# A nanobody against a Streptomyces anti-sigma factor antagonist

The target is an anti-sigma factor antagonist from Streptomyces, or possibly one domain of it. Its site combines hydrophobic and polar residues on helices with neighboring loops and strands.

Target sequence: MTADEELDTSRPAPSVLAPAGELDMDSIGPLTAEIETALARHNSVVLDASNISFGDSMFLRLVLSTHNQGDLRIAAPSPAVTRLFRVVGADTVLRIYPTLNDALAA

Starting nanobody: QVQLVESGGGLVQPGGSLRLSCAASGRTFKYITMNWVRQPPGKGLEWVSGINANGDRTTYADSVEGRFTIIRDNDKKMVYLQMTSLKTEDTAVYYCAKGFHLPQIIMFDYEGQGTQVTVSS

Computed backbone of the complex, before any changes:
């Protein structure tokens, strides 16, 4: 037993999703489906956003809708995603972590 | 899923105070941004106040700022709206809602029946 690992005993491990490239109306479908699966299995999802080079309003609405449904953690957002969130104020409501490890420990 | 039940409404005179409660169910409540929205008689839905998941950031509509305070208690799965200096214009059905009032995005999910607040002499 690892008595020192306080986080391991309180909830199931989240699914980590790490989409890459541009996320818009034409490409958002696979991520949407993966999020739905993760929420159904774990009520949680960690989105590693470090390789997302672009996100439009479809990506933003998916992220905000996911936040309303459960435990969404955003890890290591790329500069493009960081700017998108800041412009619309999503950074004031989303749970954002500088590294994947930080998001997983949260 | 989080389910929401509002209570605490009633009839109050102008200048009075009232505290609304929203009881949530579901273990994901503590991760979700919460809001109060209201529907005045014969009008559409109007955002009142919002609070982020850990409760350290609150926002208010201009019409209620300084008079209303949103509070959450994640251990008890509760959201409150403390209303003071009530005006007849505050008369509405008040709903507790998931969602966002952001500069370019307004989206709300509400599931409860709401609680009626009537401010009248």

All structures and binding outcomes here are computed, and none is measured. Numbering is sequential along each chain. Every mutation is in the nanobody, and each mutant is compared with its parent, the best design so far.

## The CDR1 edge and the CDR3 patch

Is the predicted effect of Y31→Q + P103→I on affinity positive, negative, or null? Strongly negative. In the parent, Y31 hydrogen-bonds to target R11 and lies against target D71 and R95, while P103 meets target V88. Losing either the aromatic face or proline's rigidity could matter, but the mutant has no reliable pose to inspect.

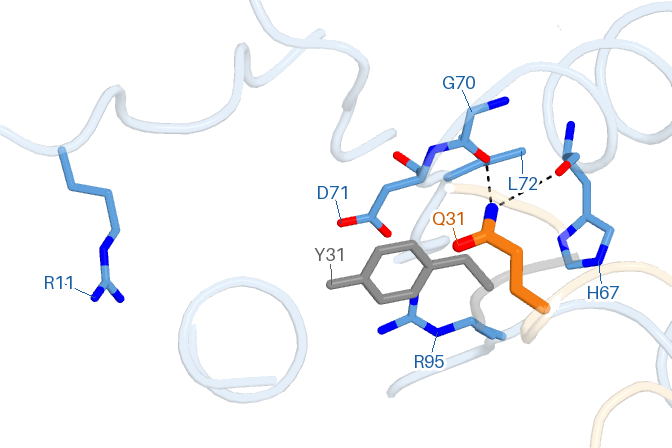
Y31→Q is shown with the old side chain gray, the new one orange, and target R11, H67, D71 and R95 blue. Here and below, any dashes link polar atoms that lie close in one sampled model; the text counts only contacts that most of the models share.

Does T28→Q + I32→H make the nanobody a less effective binder? Yes, less effective, by prediction. T28 rests against target N43 and G70, and I32 against target N68. The larger polar replacements may fit this edge poorly, though their placement is uncertain.

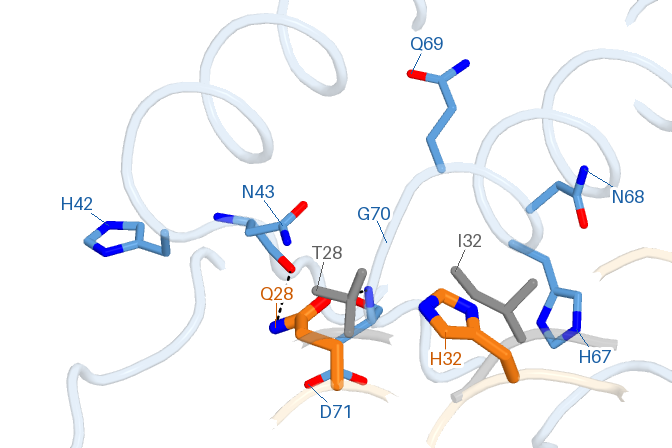
T28→Q + I32→H appears with target N43, N68 and G70.

Is the nanobody predicted to bind better with L102→V? No, far worse. L102 reaches target L64, G89 and V93, and the mutant finds no convincing pose. Valine is also hydrophobic, so its shorter reach or its branching next to the backbone is the likely problem.

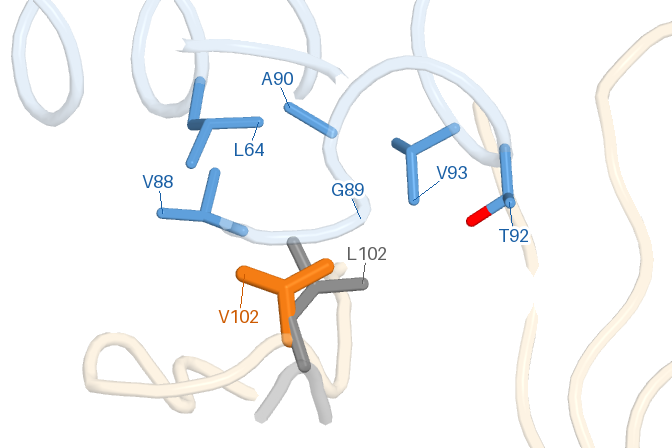
L102→V is drawn among target L64, G89 and V93.

What does Y31→H + P103→Y do to computed affinity? It lowers it sharply, leaving no dependable pose. Histidine offers target D71 and R95 a smaller ring, and tyrosine replaces a compact proline beside target V88. Either could be responsible.

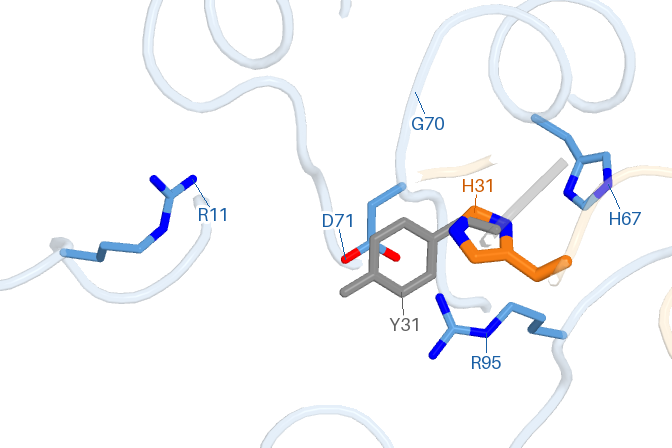
Y31→H appears beside target R11, D71 and R95.

## CDR2 and the contacts along the helices

Does N52→P weaken predicted binding? No, it stays about the same, and the mutation is not kept. Asparagine only grazes target T92, and proline grazes target T92 and V93. So marginal a contact probably has little to gain or lose.

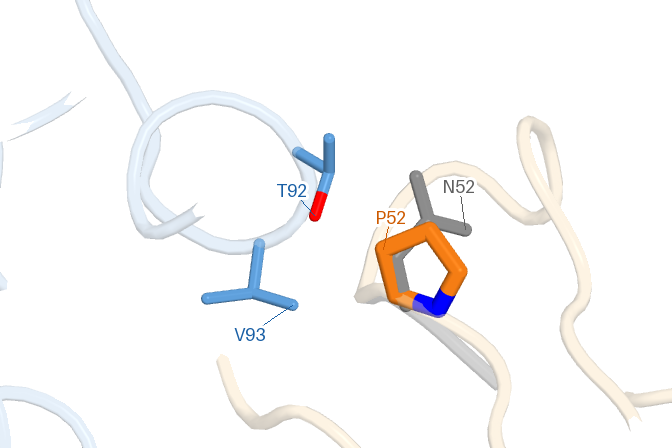
N52→P is shown with target T92 and V93.

Does modelled binding improve with I32→H + I105→E? No, it is far worse. The parent's I32 touches target N68, and I105 lies on target L60 and L64. Burying a charge against leucines is usually costly, but with two mutations and no trustworthy pose, that remains an inference.

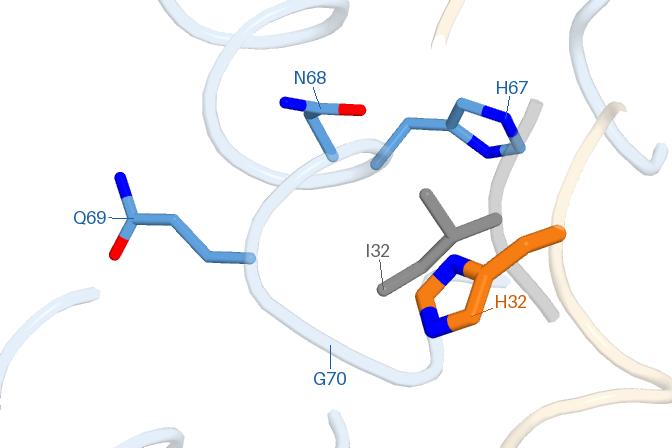
I32→H is drawn with target H67, N68, Q69 and G70.

Is the expected effect of G99→S + Q104→F positive, negative, or null? Negative, by a wide margin. G99 makes a backbone hydrogen bond with target N68, and Q104 touches target V88. A side chain at 99 may disturb the loop, or the new ring may crowd its neighbors; the new contacts are unresolved.

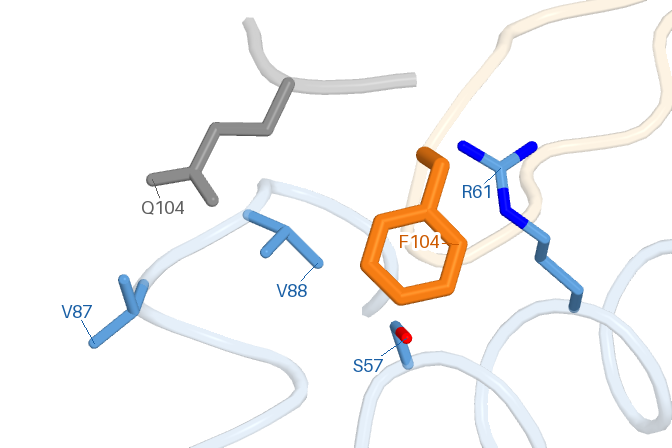
Q104→F is laid onto the parent's pose beside target S57, R61, V87 and V88.

Does T33→V + G99→Y make predicted binding less effective? Yes, much less, and no clear pose emerges. T33 hydrogen-bonds to target H67 through both backbone and side chain, and valine lacks the hydroxyl. Tyrosine also adds considerable bulk where G99 bonds to target N68.

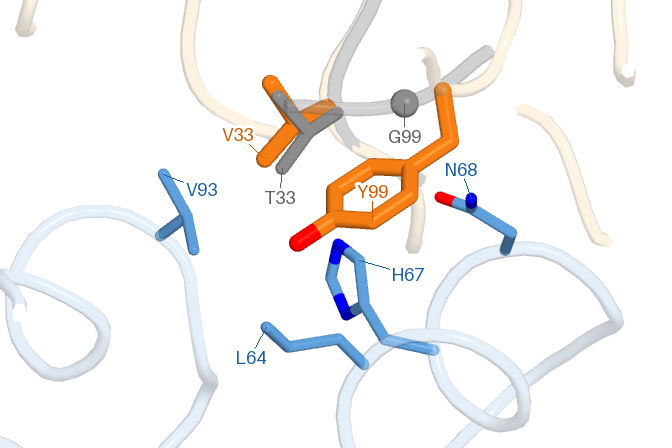
T33→V + G99→Y is overlaid on the parent's pose with target L64, H67, N68 and V93.

Should we expect tighter binding from Y31→H + R57→H? No, the prediction is weaker. Y31 meets target R11, D71 and R95, while R57 leans on target T92. Both histidines are shorter and may fall short of those partners, though neither can be placed reliably.

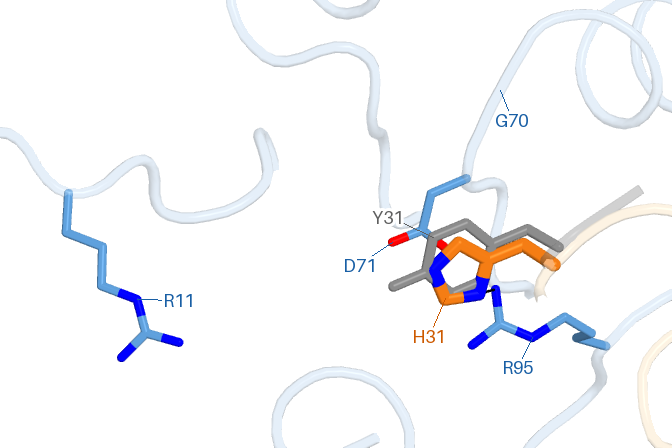
Y31→H is shown near target R11, G70, D71 and R95.

Which way does T33→A move computed affinity? Down, and the pose becomes uncertain. Alanine keeps the backbone but cannot make threonine's side-chain hydrogen bond to target H67. Because this mutation comes alone, it suggests that the hydroxyl, or threonine's shape, contributes.

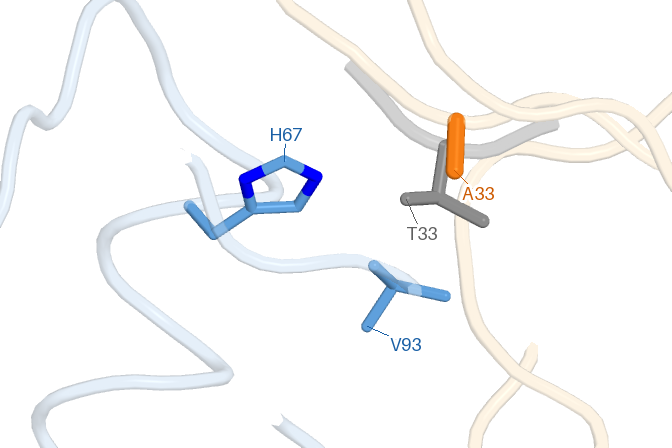
T33→A appears with target H67 and V93.

Does K98→Y + I105→W impair modelled binding? Yes, severely, so the starting design is still the parent. There, K98 contacts target N68, and I105 covers target L60 and L64. Two large rings may overfill the space along this helix, but there is no firm pose to confirm it.

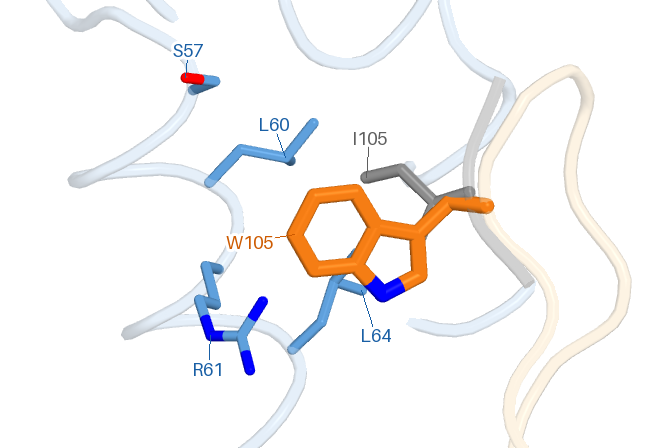
I105→W is drawn beside target S57, L60, R61 and L64.

Is the nanobody predicted to bind better with I32→L + R57→H? Yes, better, and this mutant becomes the parent. L32 still meets target N68, and H57 still meets target T92. Elsewhere, Y31 gains a backbone hydrogen bond to target H67 and T33 gains contact with target V93, while P103 leaves target V88. The loops may settle more favorably, though neither mutation can take the credit alone.

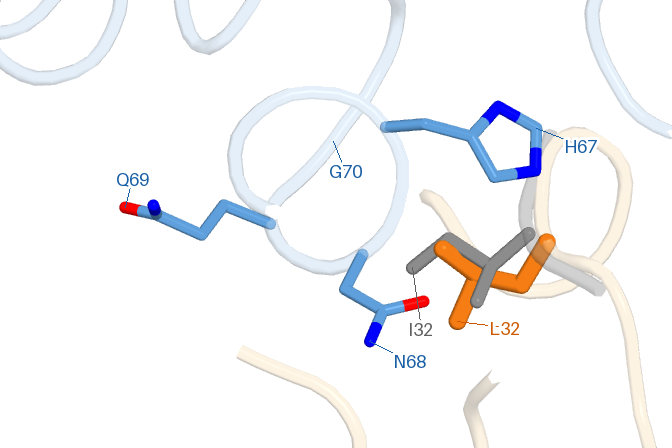
I32→L is shown with target H67, N68, Q69 and G70.

## The aromatic contacts of CDR3 and CDR1

Is the predicted effect of F100→G positive, negative, or null? Heavily negative, with no credible pose. F100 spans target L64, H67, N68 and V93. Glycine probably leaves this central surface uncovered and loosens the loop.

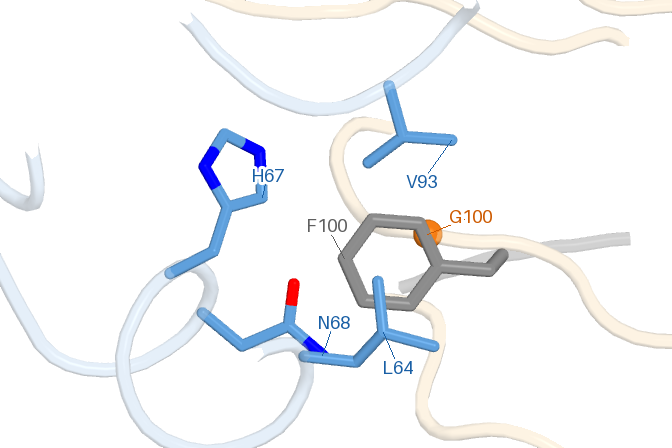
F100→G appears among target L64, H67, N68 and V93.

Does Y31→L reduce expected binding? Yes, greatly. The parent's Y31 lies against target D71 and R95 and makes a backbone bond with target H67; leucine's position is unclear. A flat ring can stack against arginine, which a branched aliphatic side chain may imitate poorly.

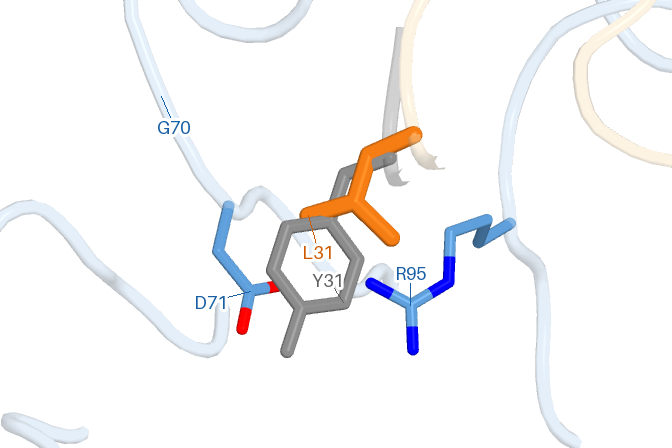
Y31→L is drawn with target G70, D71 and R95.

Does computed binding improve with F100→V? Yes, and valine is carried forward. Of phenylalanine's partners it keeps only target V93. Also lost are Y31's backbone bond to target H67, T33's contact with target V93, and a bond from K98 to the backbone of target N68. These contacts do not explain the gain. Perhaps valine relieves crowding while supplying the hydrophobic bulk and backbone restraint that glycine lacks.

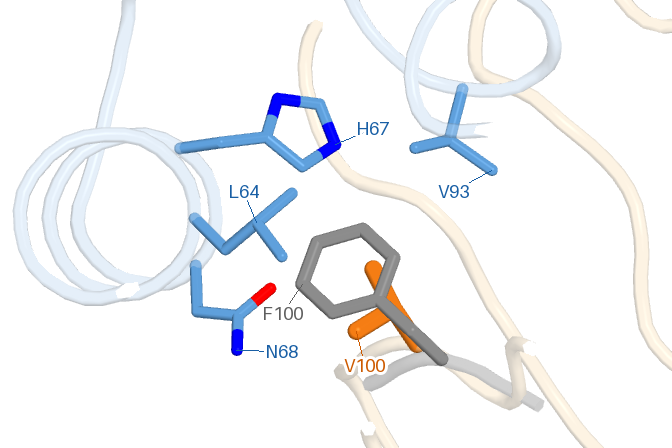
F100→V is shown among target L64, H67, N68 and V93.

## The rim and the target's strands

Does K30→P + A53→S raise predicted affinity, lower it, or leave it alone? It raises it, and both mutations join the parent. Position 30 has no stable target contact before or after, and position 53 only brushes target R95 either way. Proline might help hold CDR1 in shape, but the contacts offer no explanation.

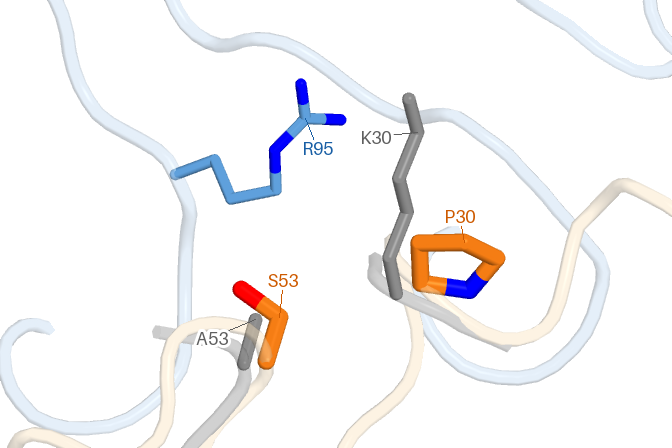
K30→P + A53→S appears with target R95.

Does Y31→F + D56→S make the nanobody less effective? No, it is predicted to be about equally effective, and the parent stays. Phenylalanine keeps tyrosine's contacts with target D71 and R95, and neither residue at 56 steadily engages the target. The ring at 31 seems to matter more than its hydroxyl.

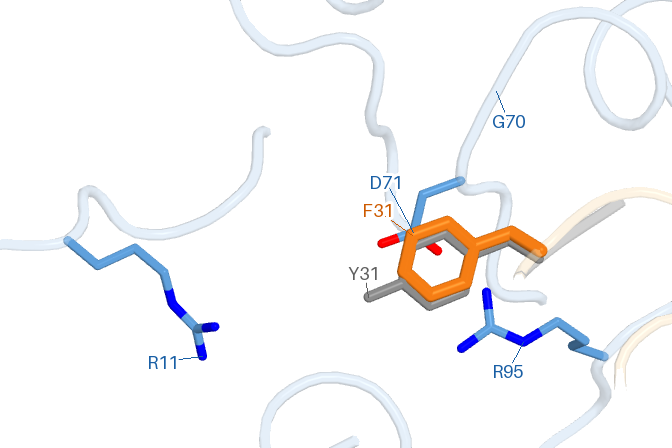
Y31→F is drawn beside target R11, G70, D71 and R95.

Is modelled binding better with Y31→F + F108→L? Yes, better, and both are kept. F31 again preserves the contacts with target D71 and R95. Position 108 makes no lasting target contact in either form, yet V100 now reaches target L64. Comparison with the previous mutant hints that L108 adjusts CDR3 indirectly, although it is never tested alone.

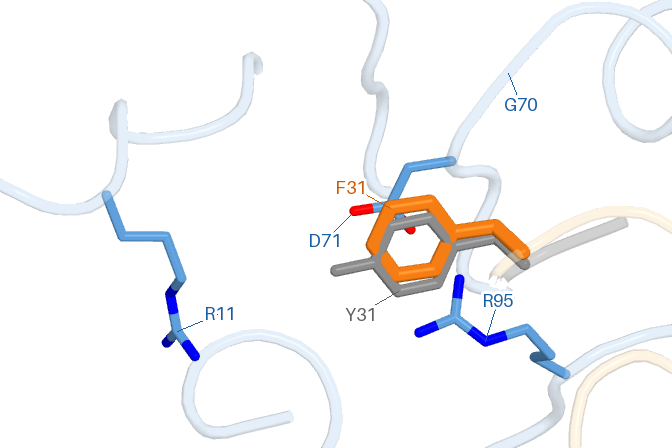
Y31→F is shown with target R11, G70, D71 and R95.

## The whole interface

This last mutant is the best overall, predicted to bind far better than the start and with a confidently modelled interface. It carries K30→P + Y31→F + I32→L + A53→S + R57→H + F100→V + F108→L.

Final nanobody: QVQLVESGGGLVQPGGSLRLSCAASGRTFPFLTMNWVRQPPGKGLEWVSGINSNGDHTTYADSVEGRFTIIRDNDKKMVYLQMTSLKTEDTAVYYCAKGVHLPQIIMLDYEGQGTQVTVSS

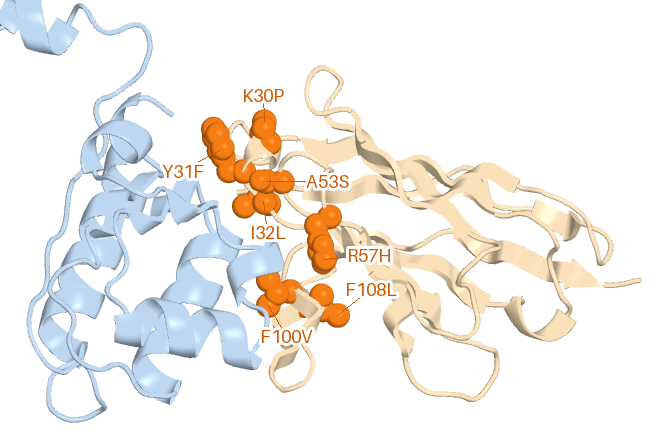
The final complex has the target in pale blue, the nanobody in pale orange, and side chains that differ from the start as orange spheres.

So what does this target want? In CDR1, the predictions favor phenylalanine or tyrosine at 31 against target D71 and R95, and threonine at 33 to hydrogen-bond with target H67. The best design flanks these with T28 on target N43 and G70, L32 on target N68 and G70, and CDR2's H57 on target T92.

In CDR3, the predictions favor medium-sized hydrophobic side chains. V100 covers target L64 and V93, L102 now meets target G89 and A90, and I105 lies along target R61 and L64. M107 touches target L64 and S65 and makes a backbone hydrogen bond with target N68. The nanobody's P30, S53 and L108 arrive in favorable pairs despite little direct contact, so supporting positions deserve attention too.

The predictions argue against leucine at 31, alanine at 33, glycine at 100 and valine at 102. Less certainly, since the evidence comes from paired mutations, they also disfavor glutamine at 31, histidine at 31 or 32, replacing G99 or P103, and a negative charge or bulky ring at 105.